The target is an ABM domain-containing protein from Alphaproteobacteria.

Target sequence: MTSQLTLIARLTAKPGTSDELGNGLKALIAPTLEEEGAIGYVLHRDNDDPNVWVLYETWRSKADLDAHFGQPYTKAMMDRFPDLLAKEMELTFATAIDLRS

Starting minibinder sequence: MEEKKEKIKEVLKKALEEAKAVGDKEKGREILKSFMDKVSEHTDDPILLYKVQFNLARGLGKDVDDVVDKLVDSMSDEEVDKLYDALRRAFLQ

Folding the sequences together gives this model.
Amino acid sequence: MTSQLTLIARLTAKPGTSDELGNGLKALIAPTLEEEGAIGYVLHRDNDDPNVWVLYETWRSKADLDAHFGQPYTKAMMDRFPDLLAKEMELTFATAIDLRS
Amino acid sequence: MEEKKEKIKEVLKKALEEAKAVGDKEKGREILKSFMDKVSEHTDDPILLYKVQFNLARGLGKDVDDVVDKLVDSMSDEEVDKLYDALRRAFLQ
């Protein structure tokens, strides 16, 4: 049985950088979904705070997620985070539970 | 474990101080990137590497002790062990 890995990444922009952050995150979607291990990669904007973005990611495995962090486009975007983010991105890791009877 | 944290702090503070000393944020980031490239040769934990790199880059405009102490004191035992080993191999071989 293959365990899927869920990553929820909450990214909070500095005032004035939210649109630039969002555009950069949006640009990651297509190349990320081409990765063999990417099951899902959905960008959200918080309904209450326009500076907050949320990525809901589903990966085939932890190793596939690690490979994603090593991709040139991922590294290039994360190099911009000190300029764009008000604080360190907040990560939640979870394992999907298949509750089929 | 506290001794490993203190050594990590010493190494990270020195790197950040050297990066700040050039007086140009972009050059400081280049110095920090070179530092992190060397560290990355000794660990395959990309999330830990991002965490360190992000906080050091933000530290170019902040107090070195505040940035580094907060980062290292927030680390789990696993993160401390990995980072300590990587720093030791990168800079103390």

The structures and binding effects described here are all computed; none has been measured.

Q: Does the pair I47S and Y50V sacrifice predicted binding strength?

A: No, predicted strength is preserved. On binder helix 3, Ile47 lies against the target's Phe69, Leu91 and Phe93, whereas serine only grazes the last two. Val50 trades the target's Met78 for Met89, and neighbouring contacts shift, with binder Pro46 moving onto target Phe93. That rearrangement may offset the lost packing. The starting sequence remains the working design.

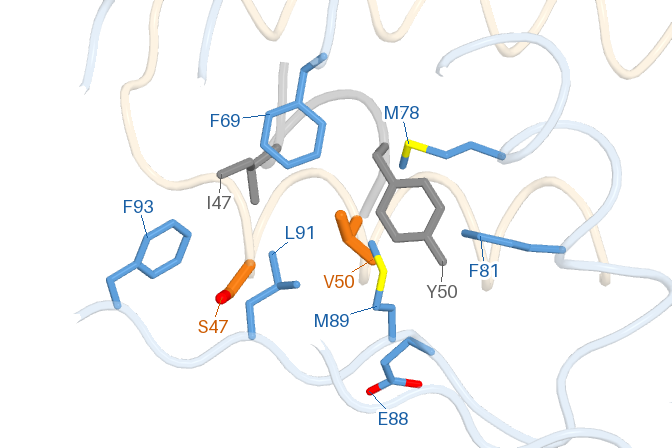
I47S and Y50V, with old side chains in gray, new ones in orange, and target residues including Phe69, Met78 and Met89 in blue. Dashes in these pictures mark polar contacts in a single prediction; only those that persist from model to model count as bonds in the text.

Q: True or false: the Y50M and A57V candidate is predicted to bind less tightly than the working design.

A: False; predicted binding is roughly equal. Binder Met50 keeps tyrosine's contact with target Met78 and also reaches Phe69, while Val57 rests on target Pro82 as alanine does. Both sites seem to accept another nonpolar side chain. Neither substitution is kept.

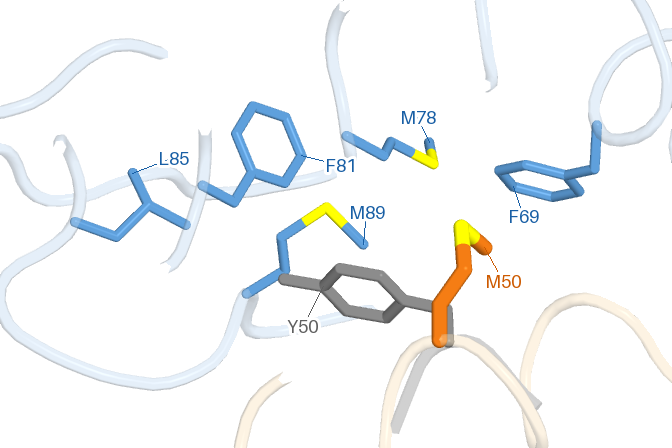
Y50M beside the target's Phe69, Met78, Phe81 and Met89.

Q: What do D44N and K51R do to binding?

A: They strengthen predicted binding. On binder helix 3, Lys51 merely leans against target Glu88, whereas arginine forms a salt bridge with it, perhaps helped by its longer reach. In a binder loop, Asn44 brushes target Asp66, and removing a negative charge there may ease repulsion. The effects cannot be separated, and both substitutions join the working design.

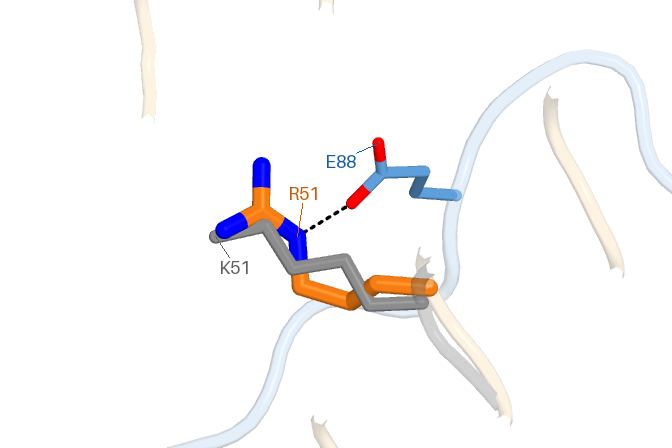
K51R beside the target's Glu88.

Q: Does Q53W favour binding or disfavour it?

A: Favours it, by prediction. Gln53, on binder helix 3, hydrogen-bonds to target Asp79. Tryptophan gives up that bond for light contact with the target's Met78, Asp79 and Pro82. Its broad ring may cover more of this helical surface, though such faint contacts do not fully explain the gain. Trp53 is carried forward.

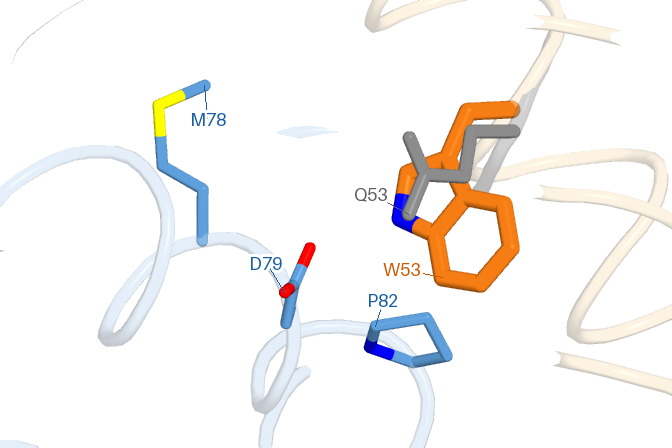
Q53W beside the target's Met78, Asp79 and Pro82.

Q: Does combining R29F with K33E sacrifice binding strength?

A: Yes, a great deal of predicted strength is lost. From binder helix 2, Arg29 forms a salt bridge with target Asp83 and touches Pro82, while Lys33 pairs with target Asp79. Neither replacement holds a steady contact. Losing both bridges is the likely cause, and glutamate may also be repelled by this acidic patch. The candidate is dropped.

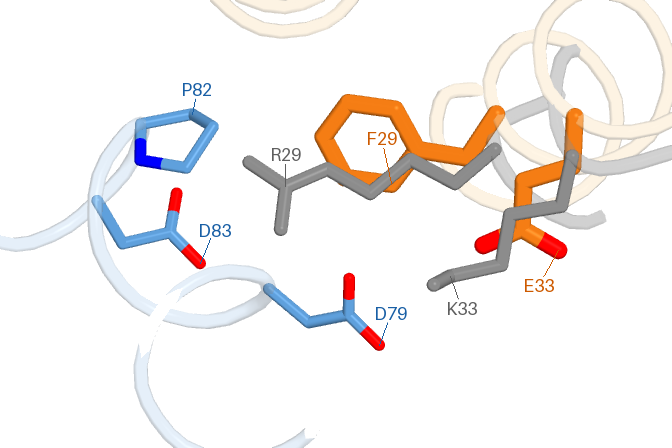
R29F and K33E with the target's Asp79, Pro82 and Asp83.

Q: True or false: the G61D candidate is expected to bind less tightly than the working design.

A: False; computed binding is about the same. Position 61 lies on binder helix 3, but neither glycine nor aspartate engages the target, which probably explains the indifference. Gly61 stays.

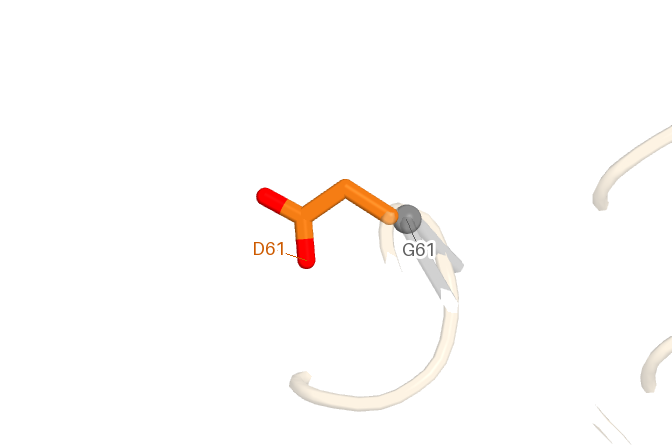
G61D, with no target residue close enough to be drawn.

Q: What do I47D and W53T do to binding?

A: They weaken predicted binding severely. The candidate has no reliable placement on the target, so its new contacts are unknown. Serine is tolerated at binder position 47 in an earlier candidate, suggesting that the trouble there is a charge facing the target's Phe69, Leu91 and Phe93. Threonine also removes the helpful Trp53 ring, so either change may contribute. Neither is kept.

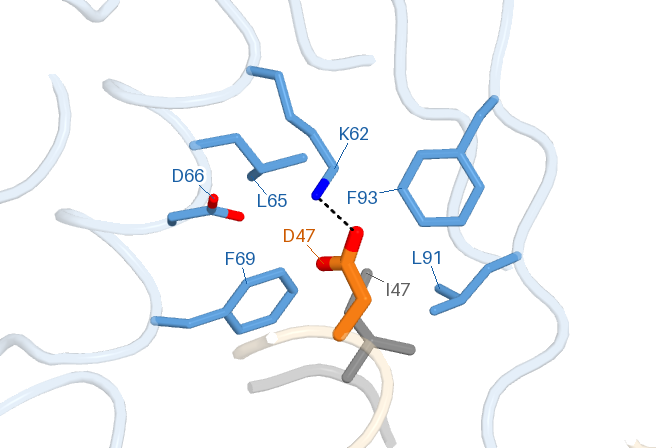
I47D with target residues including Asp66, Phe69, Leu91 and Phe93.

Q: Does the pair K25R and A57I favour binding or disfavour it?

A: Neither, the prediction suggests. Binder Arg25 keeps lysine's salt bridge to target Asp83, and Ile57 sits on target Pro82 as alanine does. Elsewhere, new hydrogen bonds reach the target's backbone, but binder Arg58 comes near the like-charged target Lys14, so gains and costs may cancel. The working design is unchanged.

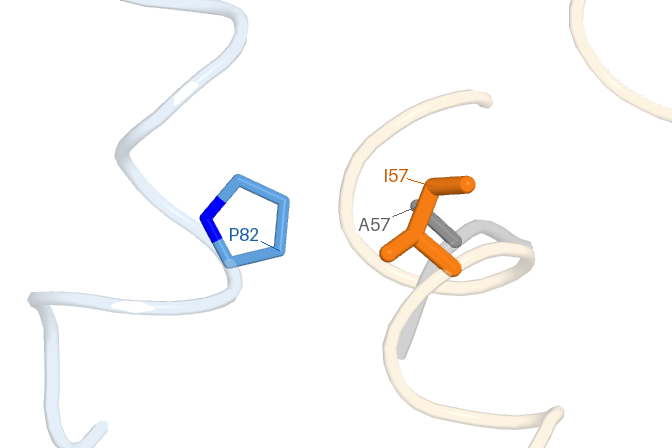
A57I beside the target's Pro82.

Q: Does R51Y sacrifice binding strength?

A: Yes, predicted strength is sacrificed. Binder Tyr51 settles against target Met89 and hydrogen-bonds to its backbone, but the salt bridge to Glu88 is gone. The new contacts apparently cannot replace that charge pairing, which fits the earlier gain when arginine arrives alongside D44N. Arg51 stays.

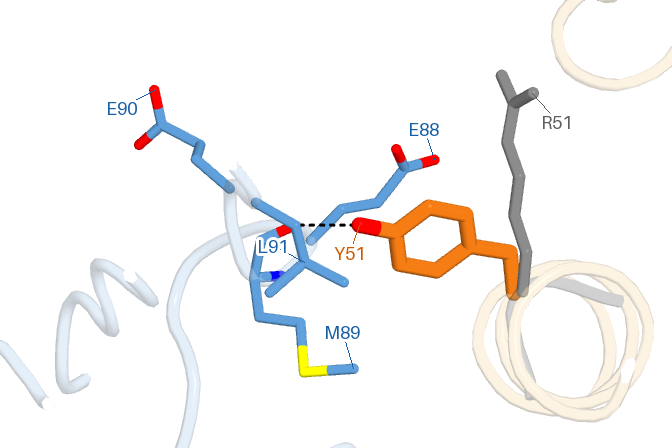
R51Y beside the target's Glu88, Met89, Glu90 and Leu91.

Q: True or false: the R29L and F54I candidate is predicted to bind less tightly than the working design.

A: True, predicted binding is far weaker, and no dependable bound arrangement emerges. In the working design, Phe54 on binder helix 3 nestles among the target's Phe81, Pro82, Leu85, Lys87 and Glu88, where a helix runs into a loop. Branched isoleucine may fill this site poorly, and leucine cannot reproduce the bridge from binder Arg29 to target Asp83. Either loss could be responsible, and both substitutions are discarded.

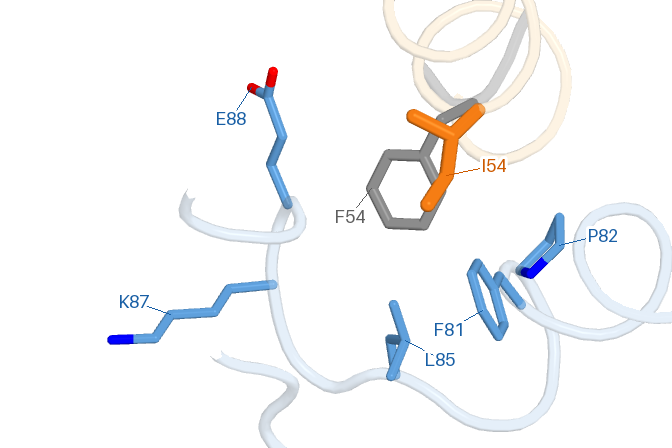
F54I among the target's Phe81, Pro82, Leu85, Lys87 and Glu88.

Q: What do W53L and F54I do to binding?

A: They weaken computed binding sharply, again leaving the binder's placement uncertain. Adjacent aromatic rings on the binder, both near target Pro82, give way to smaller aliphatic groups. F54I is common to this loss and the previous one, which points to Phe54 as an anchor, although neither candidate isolates it. The working design keeps both rings.

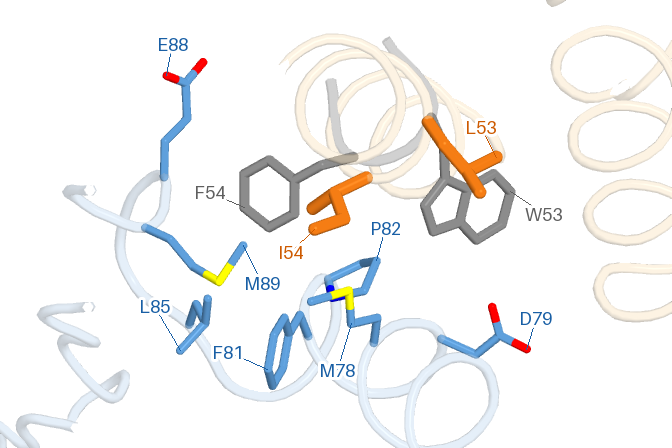
W53L and F54I with target residues including Met78, Phe81, Pro82 and Leu85.

Q: Does combining R29K with N55E favour binding or disfavour it?

A: Disfavours it strongly, in the prediction. Binder Lys29 retains the salt bridge to target Asp83, though not arginine's packing against Pro82. On binder helix 3, Asn55 hydrogen-bonds to target Glu88, and glutamate replaces that bond with neighbouring negative charges. Repulsion is a plausible cause, but it is not tested alone, and binder Pro46 also loses touch with target Phe69. The candidate is set aside.

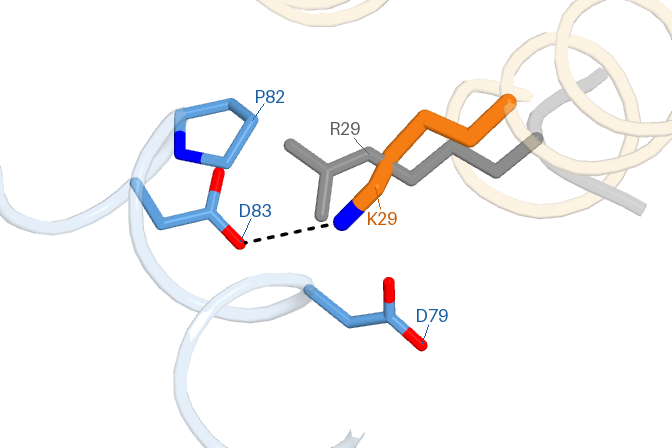
R29K beside the target's Asp79, Pro82 and Asp83.

Q: Does W53F sacrifice binding strength?

A: No, modelled strength is preserved. Binder Phe53 still skims the target's Asp79 and Pro82, though it no longer reaches Met78, and binder Arg29 gains a hydrogen bond to the Asp79 backbone. A smaller aromatic ring seems sufficient here, but it offers no clear advantage, so Trp53 stays.

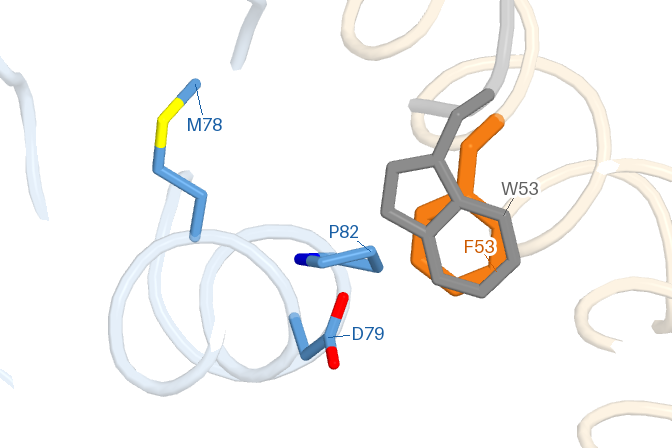
W53F beside the target's Met78, Asp79 and Pro82.

Q: True or false: the M1S and R58Q candidate is expected to bind less tightly than the working design.

A: False; it is predicted to bind more tightly. Arg58, on binder helix 3, hydrogen-bonds to the backbone of target Ala86. Glutamine bonds instead to the backbone of Pro82 and Leu85 while still resting on Pro82, and binder Arg29 gains a bond to the backbone of target Asp79. The shorter, neutral amide may suit the end of this target helix. Binder position 1 has no steady contact either way, making R58Q the likelier contributor. Both are carried forward.

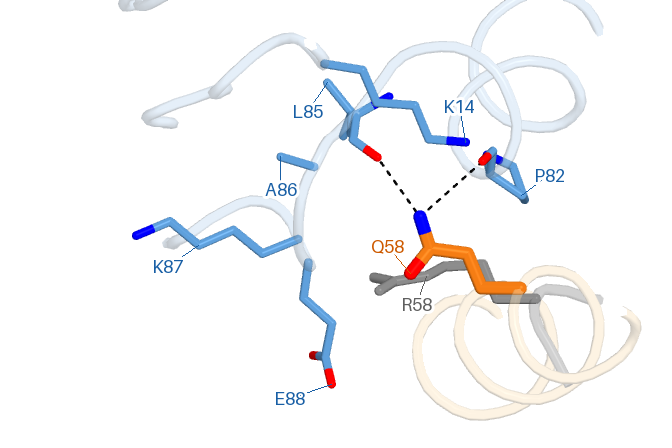
R58Q with target residues including Pro82, Leu85 and Ala86.

Q: What do S34R and Y50M do to binding?

A: They strengthen predicted binding, though the contacts do not show why. Binder Met50 keeps tyrosine's contacts with the target's Met78 and Met89 but loses Phe81. Position 34, on binder helix 2, makes no lasting contact before or after. Flexible methionine may fit better, or arginine may attract the acidic target surface from a distance. Since Y50M brings no gain in its earlier pairing, it cannot simply take the credit. Both enter the working design.

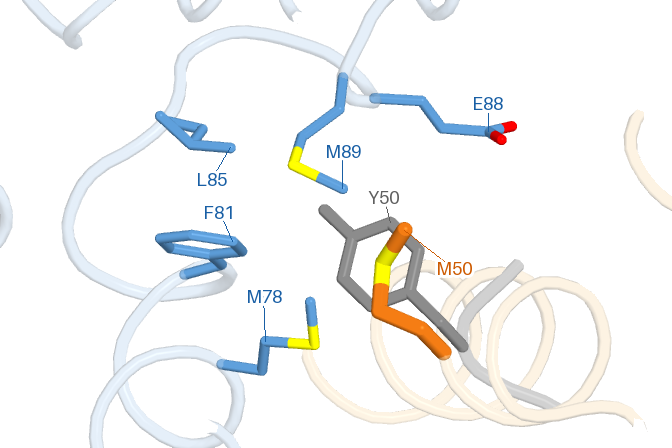
Y50M with target residues including Met78, Phe81 and Met89.

Q: Does the pair M50A and A57Q favour binding or disfavour it?

A: Disfavours it, by a large predicted margin. Binder Ala50 scarcely reaches the target's Met78 and Met89. Gln57 stays on target Pro82 and adds a hydrogen bond to Asp83, but binder Gln58 loses its Pro82 packing and Leu85 bond, and binder Arg29 loses its Asp79 backbone bond. A gap at position 50, disturbance around position 57, or both could explain the drop. Neither substitution is kept.

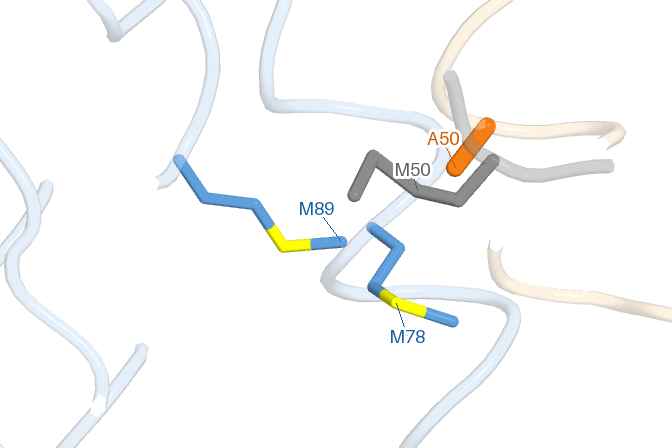
M50A beside the target's Met78 and Met89.

The best design overall carries M1S, S34R, D44N, Y50M, K51R, Q53W and R58Q. It is predicted to bind far better than the starting design, and its interface is modelled with confidence.

Final sequence: SEEKKEKIKEVLKKALEEAKAVGDKEKGREILKRFMDKVSEHTNDPILLMRVWFNLAQGLGKDVDDVVDKLVDSMSDEEVDKLYDALRRAFLQ

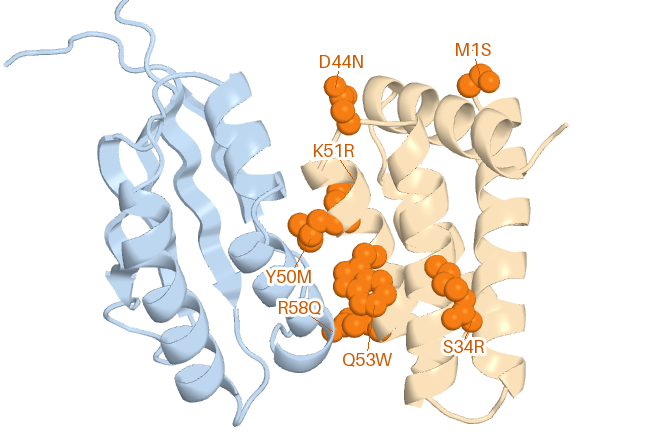
The whole final complex, with the target in pale blue, the binder in pale orange and side chains that differ from the start as orange spheres.

The predictions favour a binder whose helix 3 presents a nonpolar face. Phe54 fills the site around the target's Phe81, Pro82 and Leu85, with tryptophan or phenylalanine beside it at position 53. Met50 meets the target's Met78 and Met89, Pro46 and Ile47 cover the patch around target Phe69, and alanine, valine or isoleucine at position 57 lies on target Pro82.

Around that face, they favour polar groups matched to the target: Arg29, Lys33 and Arg51 opposite its Asp83, Asp79 and Glu88, and neutral amides at positions 55 and 58 to bond with its Glu88 and its backbone. They disfavour tyrosine at position 51. Judging from paired substitutions, they also argue against acidic residues at binder positions 33, 47 and 55, removing the positive charges at 29 and 33, losing the rings at 53 and 54, and combining alanine at 50 with glutamine at 57.